A binder for this site on a PAAR repeat-containing protein from Pseudomonadota has to cover a largely nonpolar surface of leucine, methionine and proline while accommodating two arginines and stretches of exposed backbone. Greasy side chains need burying, and any polar group buried with them needs a partner.

Target sequence: MSDQLVVQGDMIKINPTFGPMIVNAPPVPMQMTVLPNIAGKAICVLGDERLPQIVGTYIKGAFTTPGVGTARVMGLAPNQPQPWLVVGGKPALCKGAQFQVLFLPTVPAVNPVNGVPDVPAPAMGTGVFIATEVGVVAG

The starting design was an 83-residue minibinder: MLEDVEIEEYESPFGNIYEFKFKDDDGYVYYAFVRIDDEGKAYLWGAFRKSPGDYIFEELDIDEFDADDISEEILDYLEEFIN

A model of the two together, with the target as the first chain:
Amino acid sequence: MSDQLVVQGDMIKINPTFGPMIVNAPPVPMQMTVLPNIAGKAICVLGDERLPQIVGTYIKGAFTTPGVGTARVMGLAPNQPQPWLVVGGKPALCKGAQFQVLFLPTVPAVNPVNGVPDVPAPAMGTGVFIATEVGVVAG
Amino acid sequence: MLEDVEIEEYESPFGNIYEFKFKDDDGYVYYAFVRIDDEGKAYLWGAFRKSPGDYIFEELDIDEFDADDISEEILDYLEEFIN
């Protein structure tokens, strides 16, 4: 079985549904802890997914004046770390399935009709790695 | 008993948010989020747990976790951290 490796230039995209919240955030590039190899691109390794900090807005039901929060990758799908392909002492990452994303609201959304702010809670959603070019395939 | 406790603080218009990352004796990894209410009382805002050797976090039921010995230790750590 083969899958694309996550490499320099690939992006994290957050799906909008986080429980009762709808989150809007742009895709952000992966950050790398391993230097580029001879092929000119670094391979993302386990732990690199935790480095991007993603700022987004959210709405929730009648609270349609957007709030603000941050998202980050929390958990990975079991097929994303590749323990047989170690780079810089850590498993390489494959695109794989969806991973878990935590959204931490820091500025509440507001109901524009009555001015009442939301009382939000942290929520889990999902995201995907997006390959921006034909990448190196593991498998 | 809590191991490898890390605390991070985030500002919010509704009071500061405290993120606790720690492990229990069985190797489970936790993220617990604590807020301070208008009367200055700390309360659990969210909690998540990952089994050892797993990559997936599960969301914990706050009411059940809040009654746990672990939640009491978290709140004690916060009191010492703030004071």

All structures and binding effects here came from a model, so experiments might tell a different story. Each step was compared with the template, meaning the best design up to that point.

## Step 1: P13D

The P13D variant was predicted to gain affinity for the target. In this binder loop, proline had touched only target V107. Aspartate also reached target P108 and formed a backbone-to-backbone hydrogen bond with T106, while binder S12 lost its own bond to that residue. Proline has no amide hydrogen, so freeing the backbone may have mattered more than adding charge. This became the template.

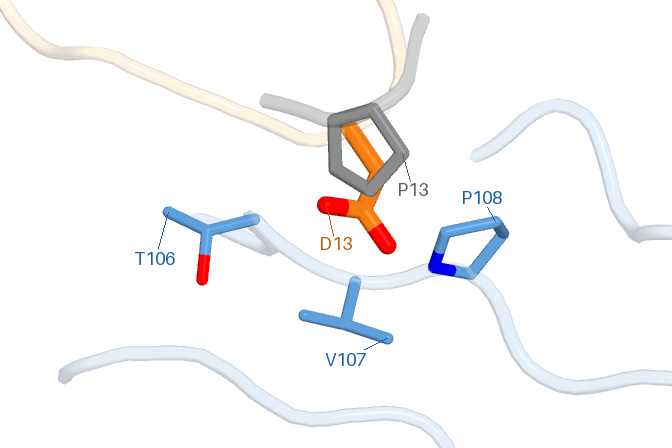
P13D beside target T106, V107 and P108, with the old side chain gray, the new one orange and target residues blue. The close-ups each come from a single predicted structure, whose polar contacts are dashed; the text counts only contacts that most of the models share.

## Step 2: S12A and I56M

Given S12A and I56M, both in loops, the model expected improved binding. Alanine kept serine's contact with target T106. Methionine, longer and more flexible than isoleucine, reached target A77 as well as Q100. That reach may have helped, but neither replacement was tested alone. Both were carried forward.

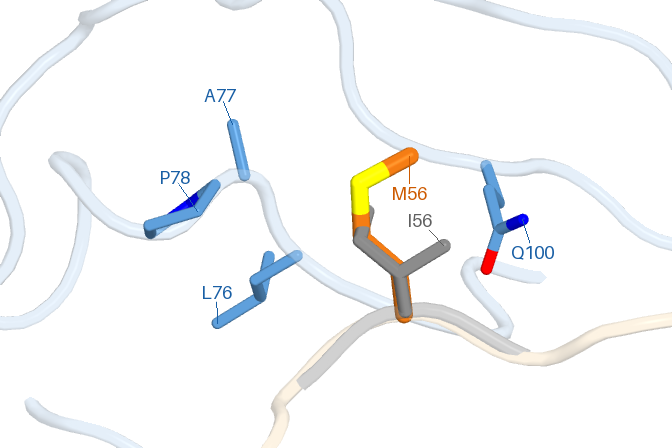
I56M with target L76, A77, P78 and Q100.

## Step 3: D13E and Y55T

With D13E and Y55T introduced, predicted affinity held about steady, and the template stayed. Glutamate reproduced aspartate's contacts. In another loop, threonine gave up tyrosine's packing against target L46, L76 and P81, but kept the backbone pairing with L76 and added a hydrogen bond to that backbone, perhaps in compensation.

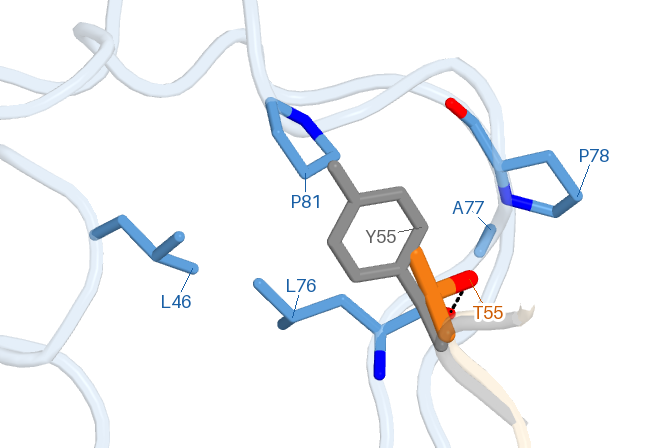
Y55T with target L46, L76, A77, P78 and P81.

## Step 4: D13V and F48Y

By the model's reckoning, the D13V and F48Y variant bound about as well as the template, which was retained. Valine made the same contacts as aspartate, suggesting that position 13 did not need a charge. On strand 4, tyrosine lost target P122 but still covered M74, L102 and M124.

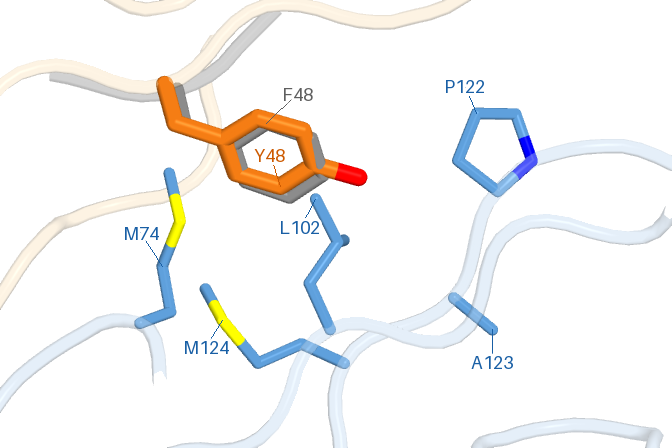
F48Y with target M74, L102, P122, A123 and M124.

## Step 5: Y31D and G46Q

The Y31D and G46Q variant was predicted to keep roughly the template's affinity and was not adopted. On strand 3, aspartate traded tyrosine's hydrogen bond to target R50 for a salt bridge with R72. On strand 4, glutamine hydrogen-bonded to the backbone of target P122, which glycine had only grazed. Binder K21, however, ended up near the like-charged target R72, so gains and costs may have cancelled.

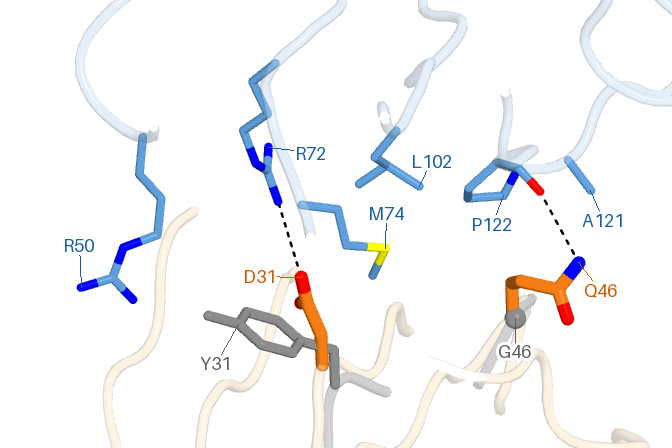
Y31D and G46Q with target R50, R72, M74, L102, A121 and P122.

## Step 6: F14Y and M56L

Given F14Y and M56L, the model expected greatly diminished binding, and both were dropped. Tyrosine kept phenylalanine's loop contacts with target P105, T106, P108 and P120, even adding a hydrogen bond to the P105 backbone. Leucine touched target L76 instead of A77. Elsewhere, binder W45 lost target P105 and binder K21 approached target R50, but these modest shifts did not clearly explain so large a fall.

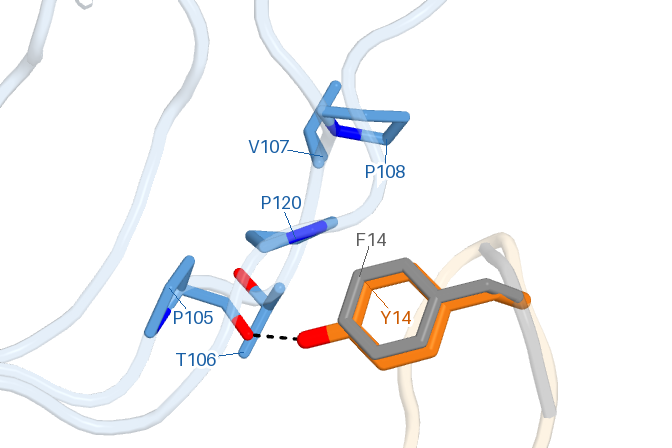
F14Y with target P105, T106, V107, P108 and P120.

## Step 7: W45F and F57E

With W45F and F57E introduced, predicted affinity fell sharply, leaving the template in place. On strand 4, phenylalanine held target A121 and P122 but lost tryptophan's contact with P105 and P120, including the P120 backbone hydrogen bond. Glutamate at loop position 57 bonded to the target G75 backbone, yet put a charge against M74 and M124, a plausible burial cost. Binder Y31 and Y55 also lost their hydrogen bonds to the target. Either replacement could have been responsible.

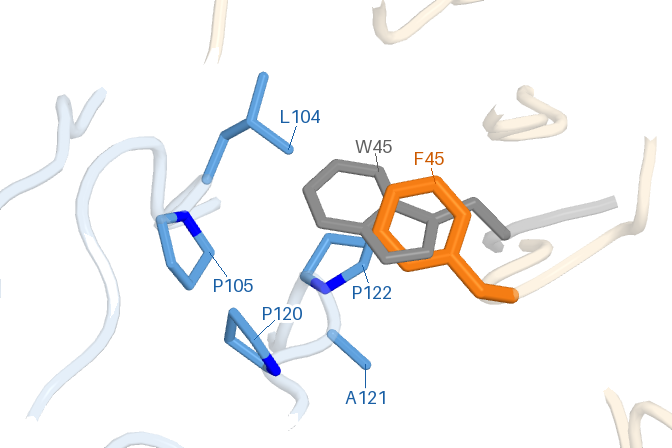
W45F with target L104, P105, P120, A121 and P122.

## Step 8: Y31F and R35Q

The model rated the Y31F and R35Q variant, altered on strand 3, about as good a binder as the template, which stayed. Phenylalanine remained against target M74 without the hydrogen bond to R50, suggesting that the bond was dispensable. Arginine had only brushed target V119, and glutamine made no lasting contact.

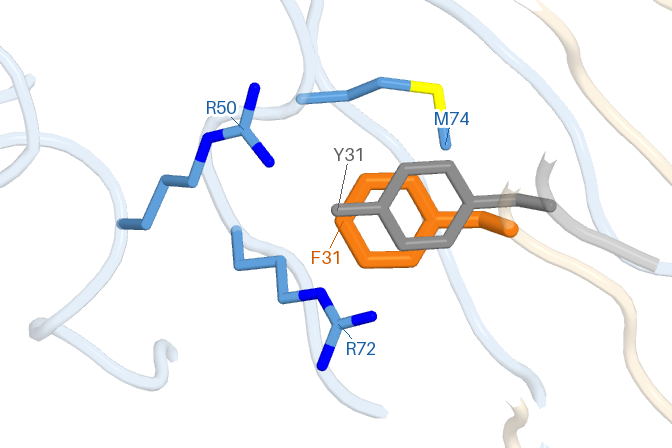
Y31F with target R50, R72 and M74.

## Step 9: A12Q and F14Y

The A12Q and F14Y variant was predicted to lose affinity and was set aside. Glutamine still touched target T106, but tyrosine lost all of phenylalanine's steady contacts, and binder D13 lost its backbone bond to T106 and its contact with V107. The loop seemed to have loosened. Both variants containing F14Y had fared poorly, which cast suspicion on the hydroxyl without isolating it.

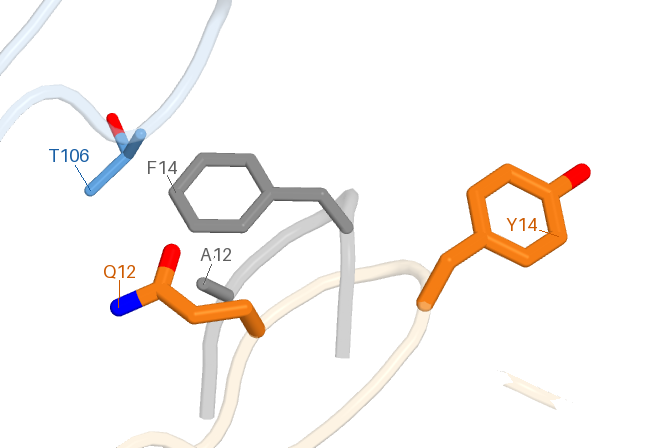
A12Q and F14Y near target T106, with the old binder laid onto the new pose.

## Step 10: Y55L and F57Y

Given Y55L and F57Y, the model expected essentially unaltered binding, so the template stood. Leucine kept the backbone pairing with target L76 and lay against P78 and P81, giving up packing with L46 and L76. Tyrosine matched phenylalanine's contacts with target M74 and G75 and its backbone bond to Q100, so there appeared to be room for a hydroxyl.

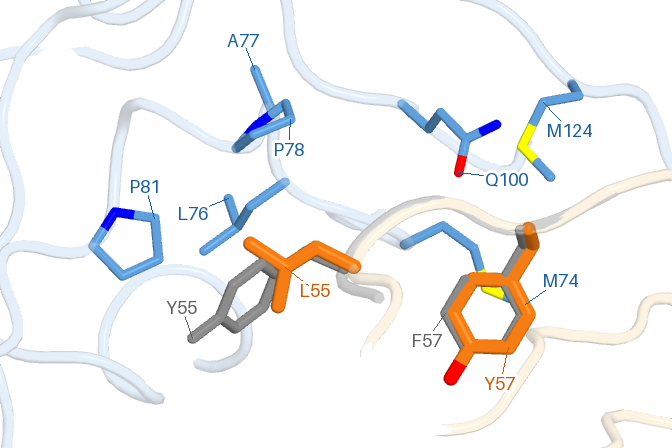
Y55L and F57Y with target M74, L76, A77, P78, P81, Q100 and M124.

## Step 11: Y10L

With Y10L introduced on strand 1, predicted affinity barely moved, and tyrosine was retained. Leucine could not hydrogen-bond to target R72 but settled against L104 and T106. Nonpolar contact apparently made up for the lost bond.

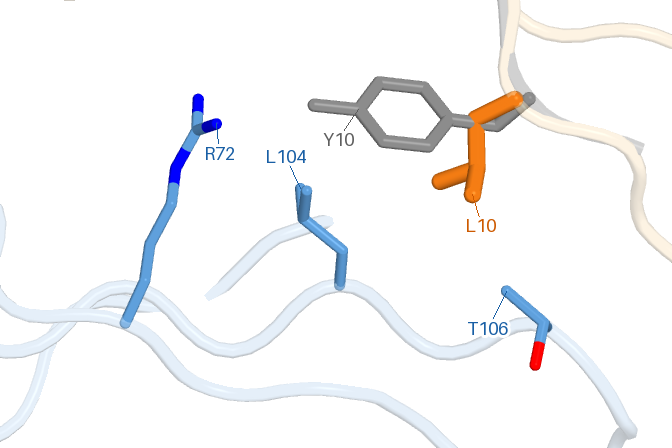
Y10L with target R72, L104 and T106.

## Step 12: D13S and F33Y

By the model's reckoning, the D13S and F33Y variant was a far stronger binder than the template. Serine lost target P108 but kept the backbone pairing with T106 and added another hydrogen bond to that backbone, which its short hydroxyl side chain suits. On strand 3, tyrosine extended the ring's coverage from target L102 and L104 to M74. Salt bridges also appeared from binder E8 to target R72 and from binder E19 to target R50. The credit could not be divided, and the pair entered the template together.

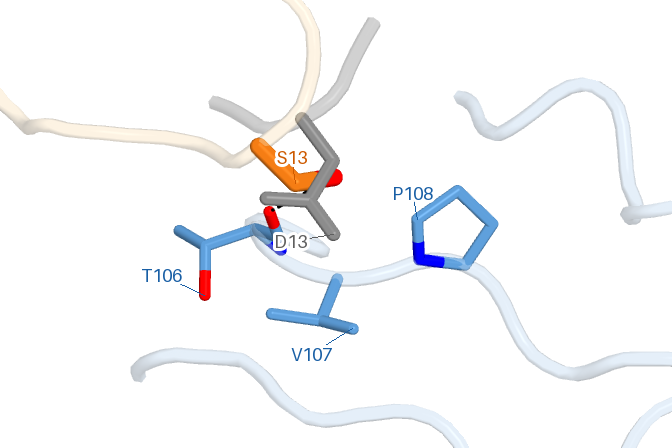
D13S with target T106, V107 and P108.

## Step 13: W45Y and F48Y

The W45Y and F48Y variant was predicted to roughly match the template's affinity and was not taken up. Y48 kept phenylalanine's contacts. Y45 lost target P105 and P120, including the hydrogen bond, while binder I17 gained L104. Since F45 had shed the same contacts, their loss alone probably did not explain step 7, though the template had changed since.

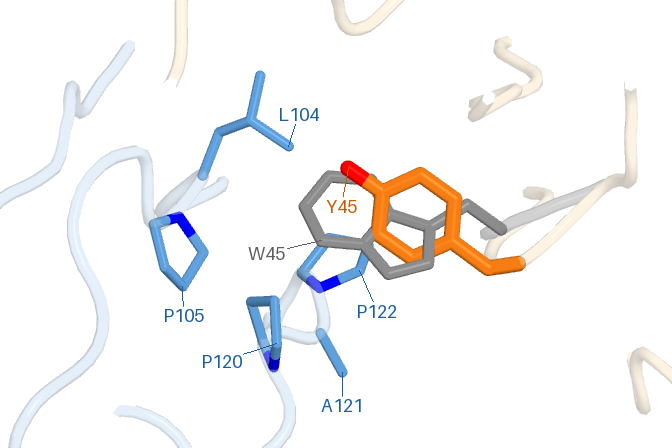
W45Y with target L104, P105, P120, A121 and P122.

## Step 14: E11P and I17V

Given E11P on strand 1 and I17V on strand 2, the model expected much the same binding, and neither was kept. Proline, like glutamate, only skimmed target T106, while the shorter valine lost isoleucine's faint contact with P105 and T106. Binder F14 slipped off target P120 at no evident cost.

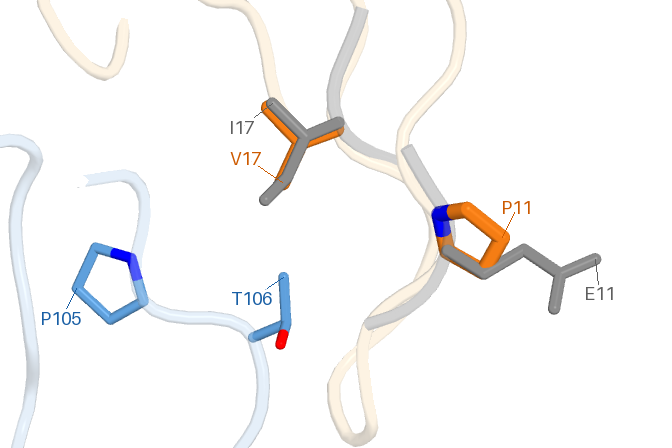
E11P and I17V near target P105 and T106.

## Step 15: Y31F and F81Y

With Y31F and F81Y introduced, predicted affinity stayed about level, and the template was unchanged. Phenylalanine again lost the hydrogen bond to target R50, but its ring still rested against R50 and M74. Position 81, in helix 2, had no steady target contact with either side chain.

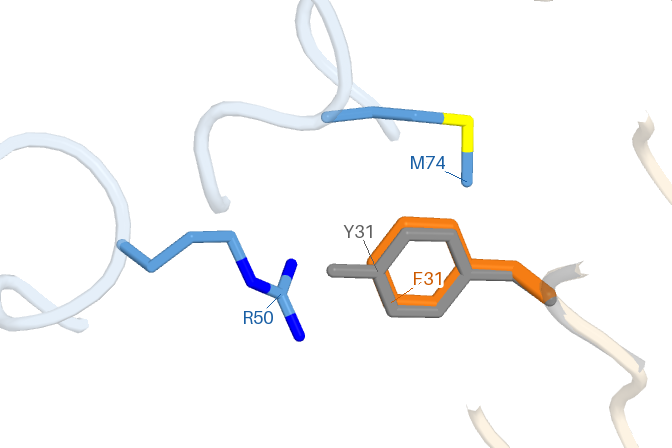
Y31F with target R50 and M74.

## Step 16: Y10W and Y55F

The model judged the Y10W and Y55F variant a weaker binder than the template, so it was discarded. Tryptophan kept target L104 but lost the hydrogen bond to R72. Phenylalanine touched only target P78, giving up L46, P81 and the backbone pairing with L76. Because Y10L had tolerated losing the R72 bond, the shift at 55 was a plausible cause, though tryptophan's bulk could also have contributed.

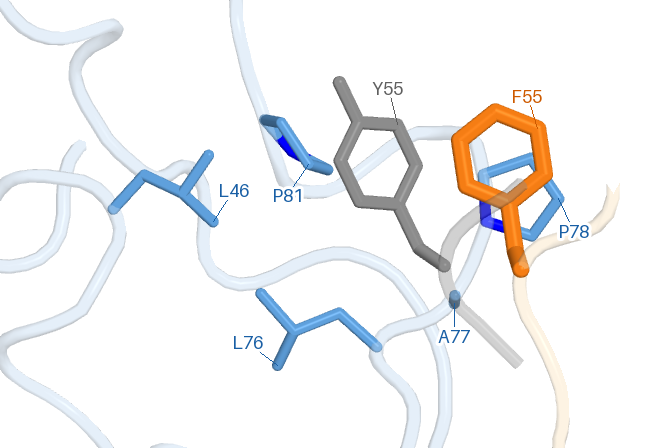
Y55F with target L46, L76, A77, P78 and P81.

## Step 17: E3K and K23T

The E3K and K23T variant was predicted to bind about like the template, which remained. Neither position, in a loop and strand 2 respectively, steadily touched the target before or after, probably explaining why the charge changes mattered so little.

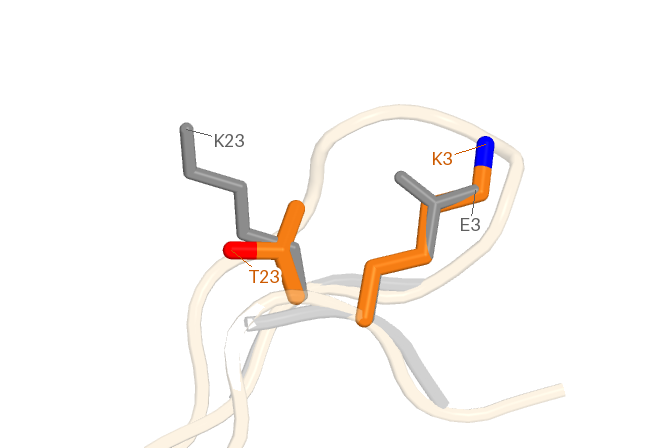
E3K and K23T, with no target residue close enough to draw.

## Step 18: S13G and F57W

Given S13G and F57W, the model expected much weaker binding, and both were rejected. Glycine kept the backbone pairing with target T106 but lost serine's additional hydrogen bond and the V107 contact. Tryptophan bonded to the target M74 backbone but left G75. Binder Y33 also lost target M74, and binder E19 its salt bridge to target R50. A floppier loop, a crowding ring or both could have been at fault.

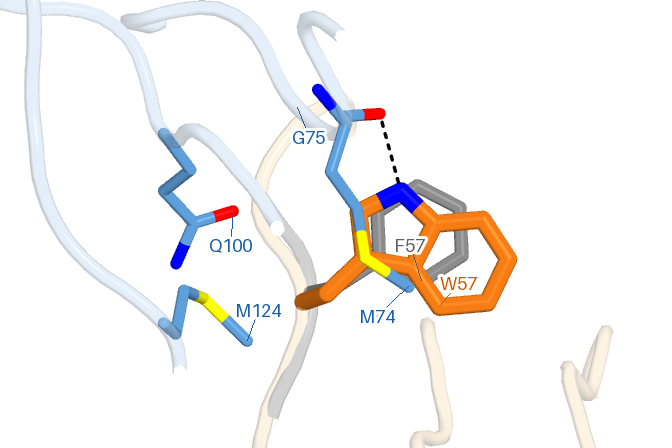
F57W with target M74, G75, Q100 and M124.

## Step 19: F14I and Y55H

With F14I and Y55H introduced, predicted affinity fell, and the template was kept. Isoleucine touched only target P108, whereas phenylalanine had also spanned P105, T106 and P120. Histidine preserved the contacts with target L76 and P81, backbone bond included, but lost L46. T55 and L55 had also lost L46 without evident harm, making the missing ring at 14 the likelier cause.

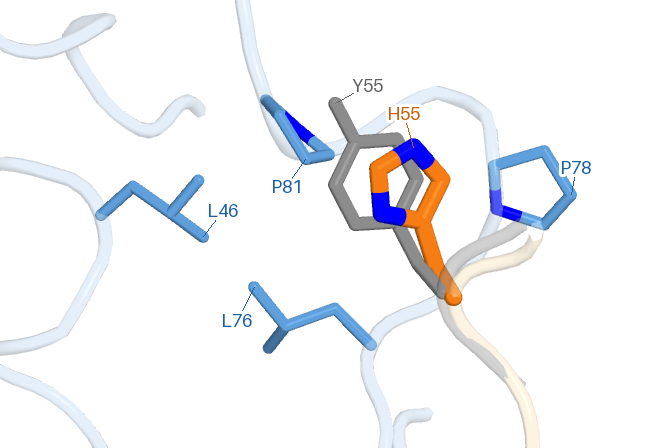
Y55H with target L46, L76, P78 and P81.

## What this target wants from a binder

The best design came from step 12. It carried S12A, P13S, F33Y and I56M, and was predicted to bind far better than the start, with a confidently modelled interface.

Final sequence: MLEDVEIEEYEASFGNIYEFKFKDDDGYVYYAYVRIDDEGKAYLWGAFRKSPGDYMFEELDIDEFDADDISEEILDYLEEFIN

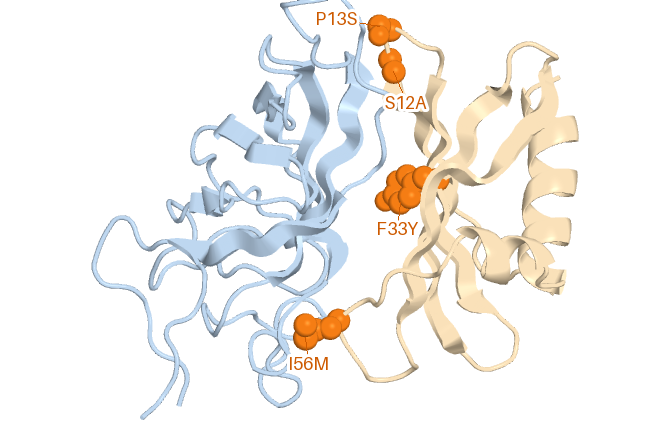
The final complex, with the target pale blue, the binder pale orange and side chains that differ from the start as orange spheres.

The predictions favored an aromatic sheet face over the target's nonpolar patch: binder Y31, Y33 and F48 across target M74, L102, L104 and M124, and binder W45 against the prolines around target A121. Phenylalanine was tolerated at 31, and tyrosine at 45 and 48. Beside this patch, binder E8 and E19 paired with target R72 and R50, while the hydrogen bonds from binder Y10 and Y31 looked optional.

They also favored two loops secured to the target's backbone. One had alanine at 12, serine at 13 bonding to target T106, and phenylalanine at 14 among the prolines. The other had binder Y55 paired with target L76, a pairing that threonine and leucine also maintained, methionine at 56, and phenylalanine or tyrosine at 57 against target M74.

The predictions argued for avoiding tyrosine or isoleucine at 14, glutamate or tryptophan at 57, glycine at 13, and losing the backbone pairing at 55. Each warning came from paired replacements, so each remained an inference. Extra hydrogen bonds alone were no guarantee, since the variants with the steepest predicted losses had all gained one.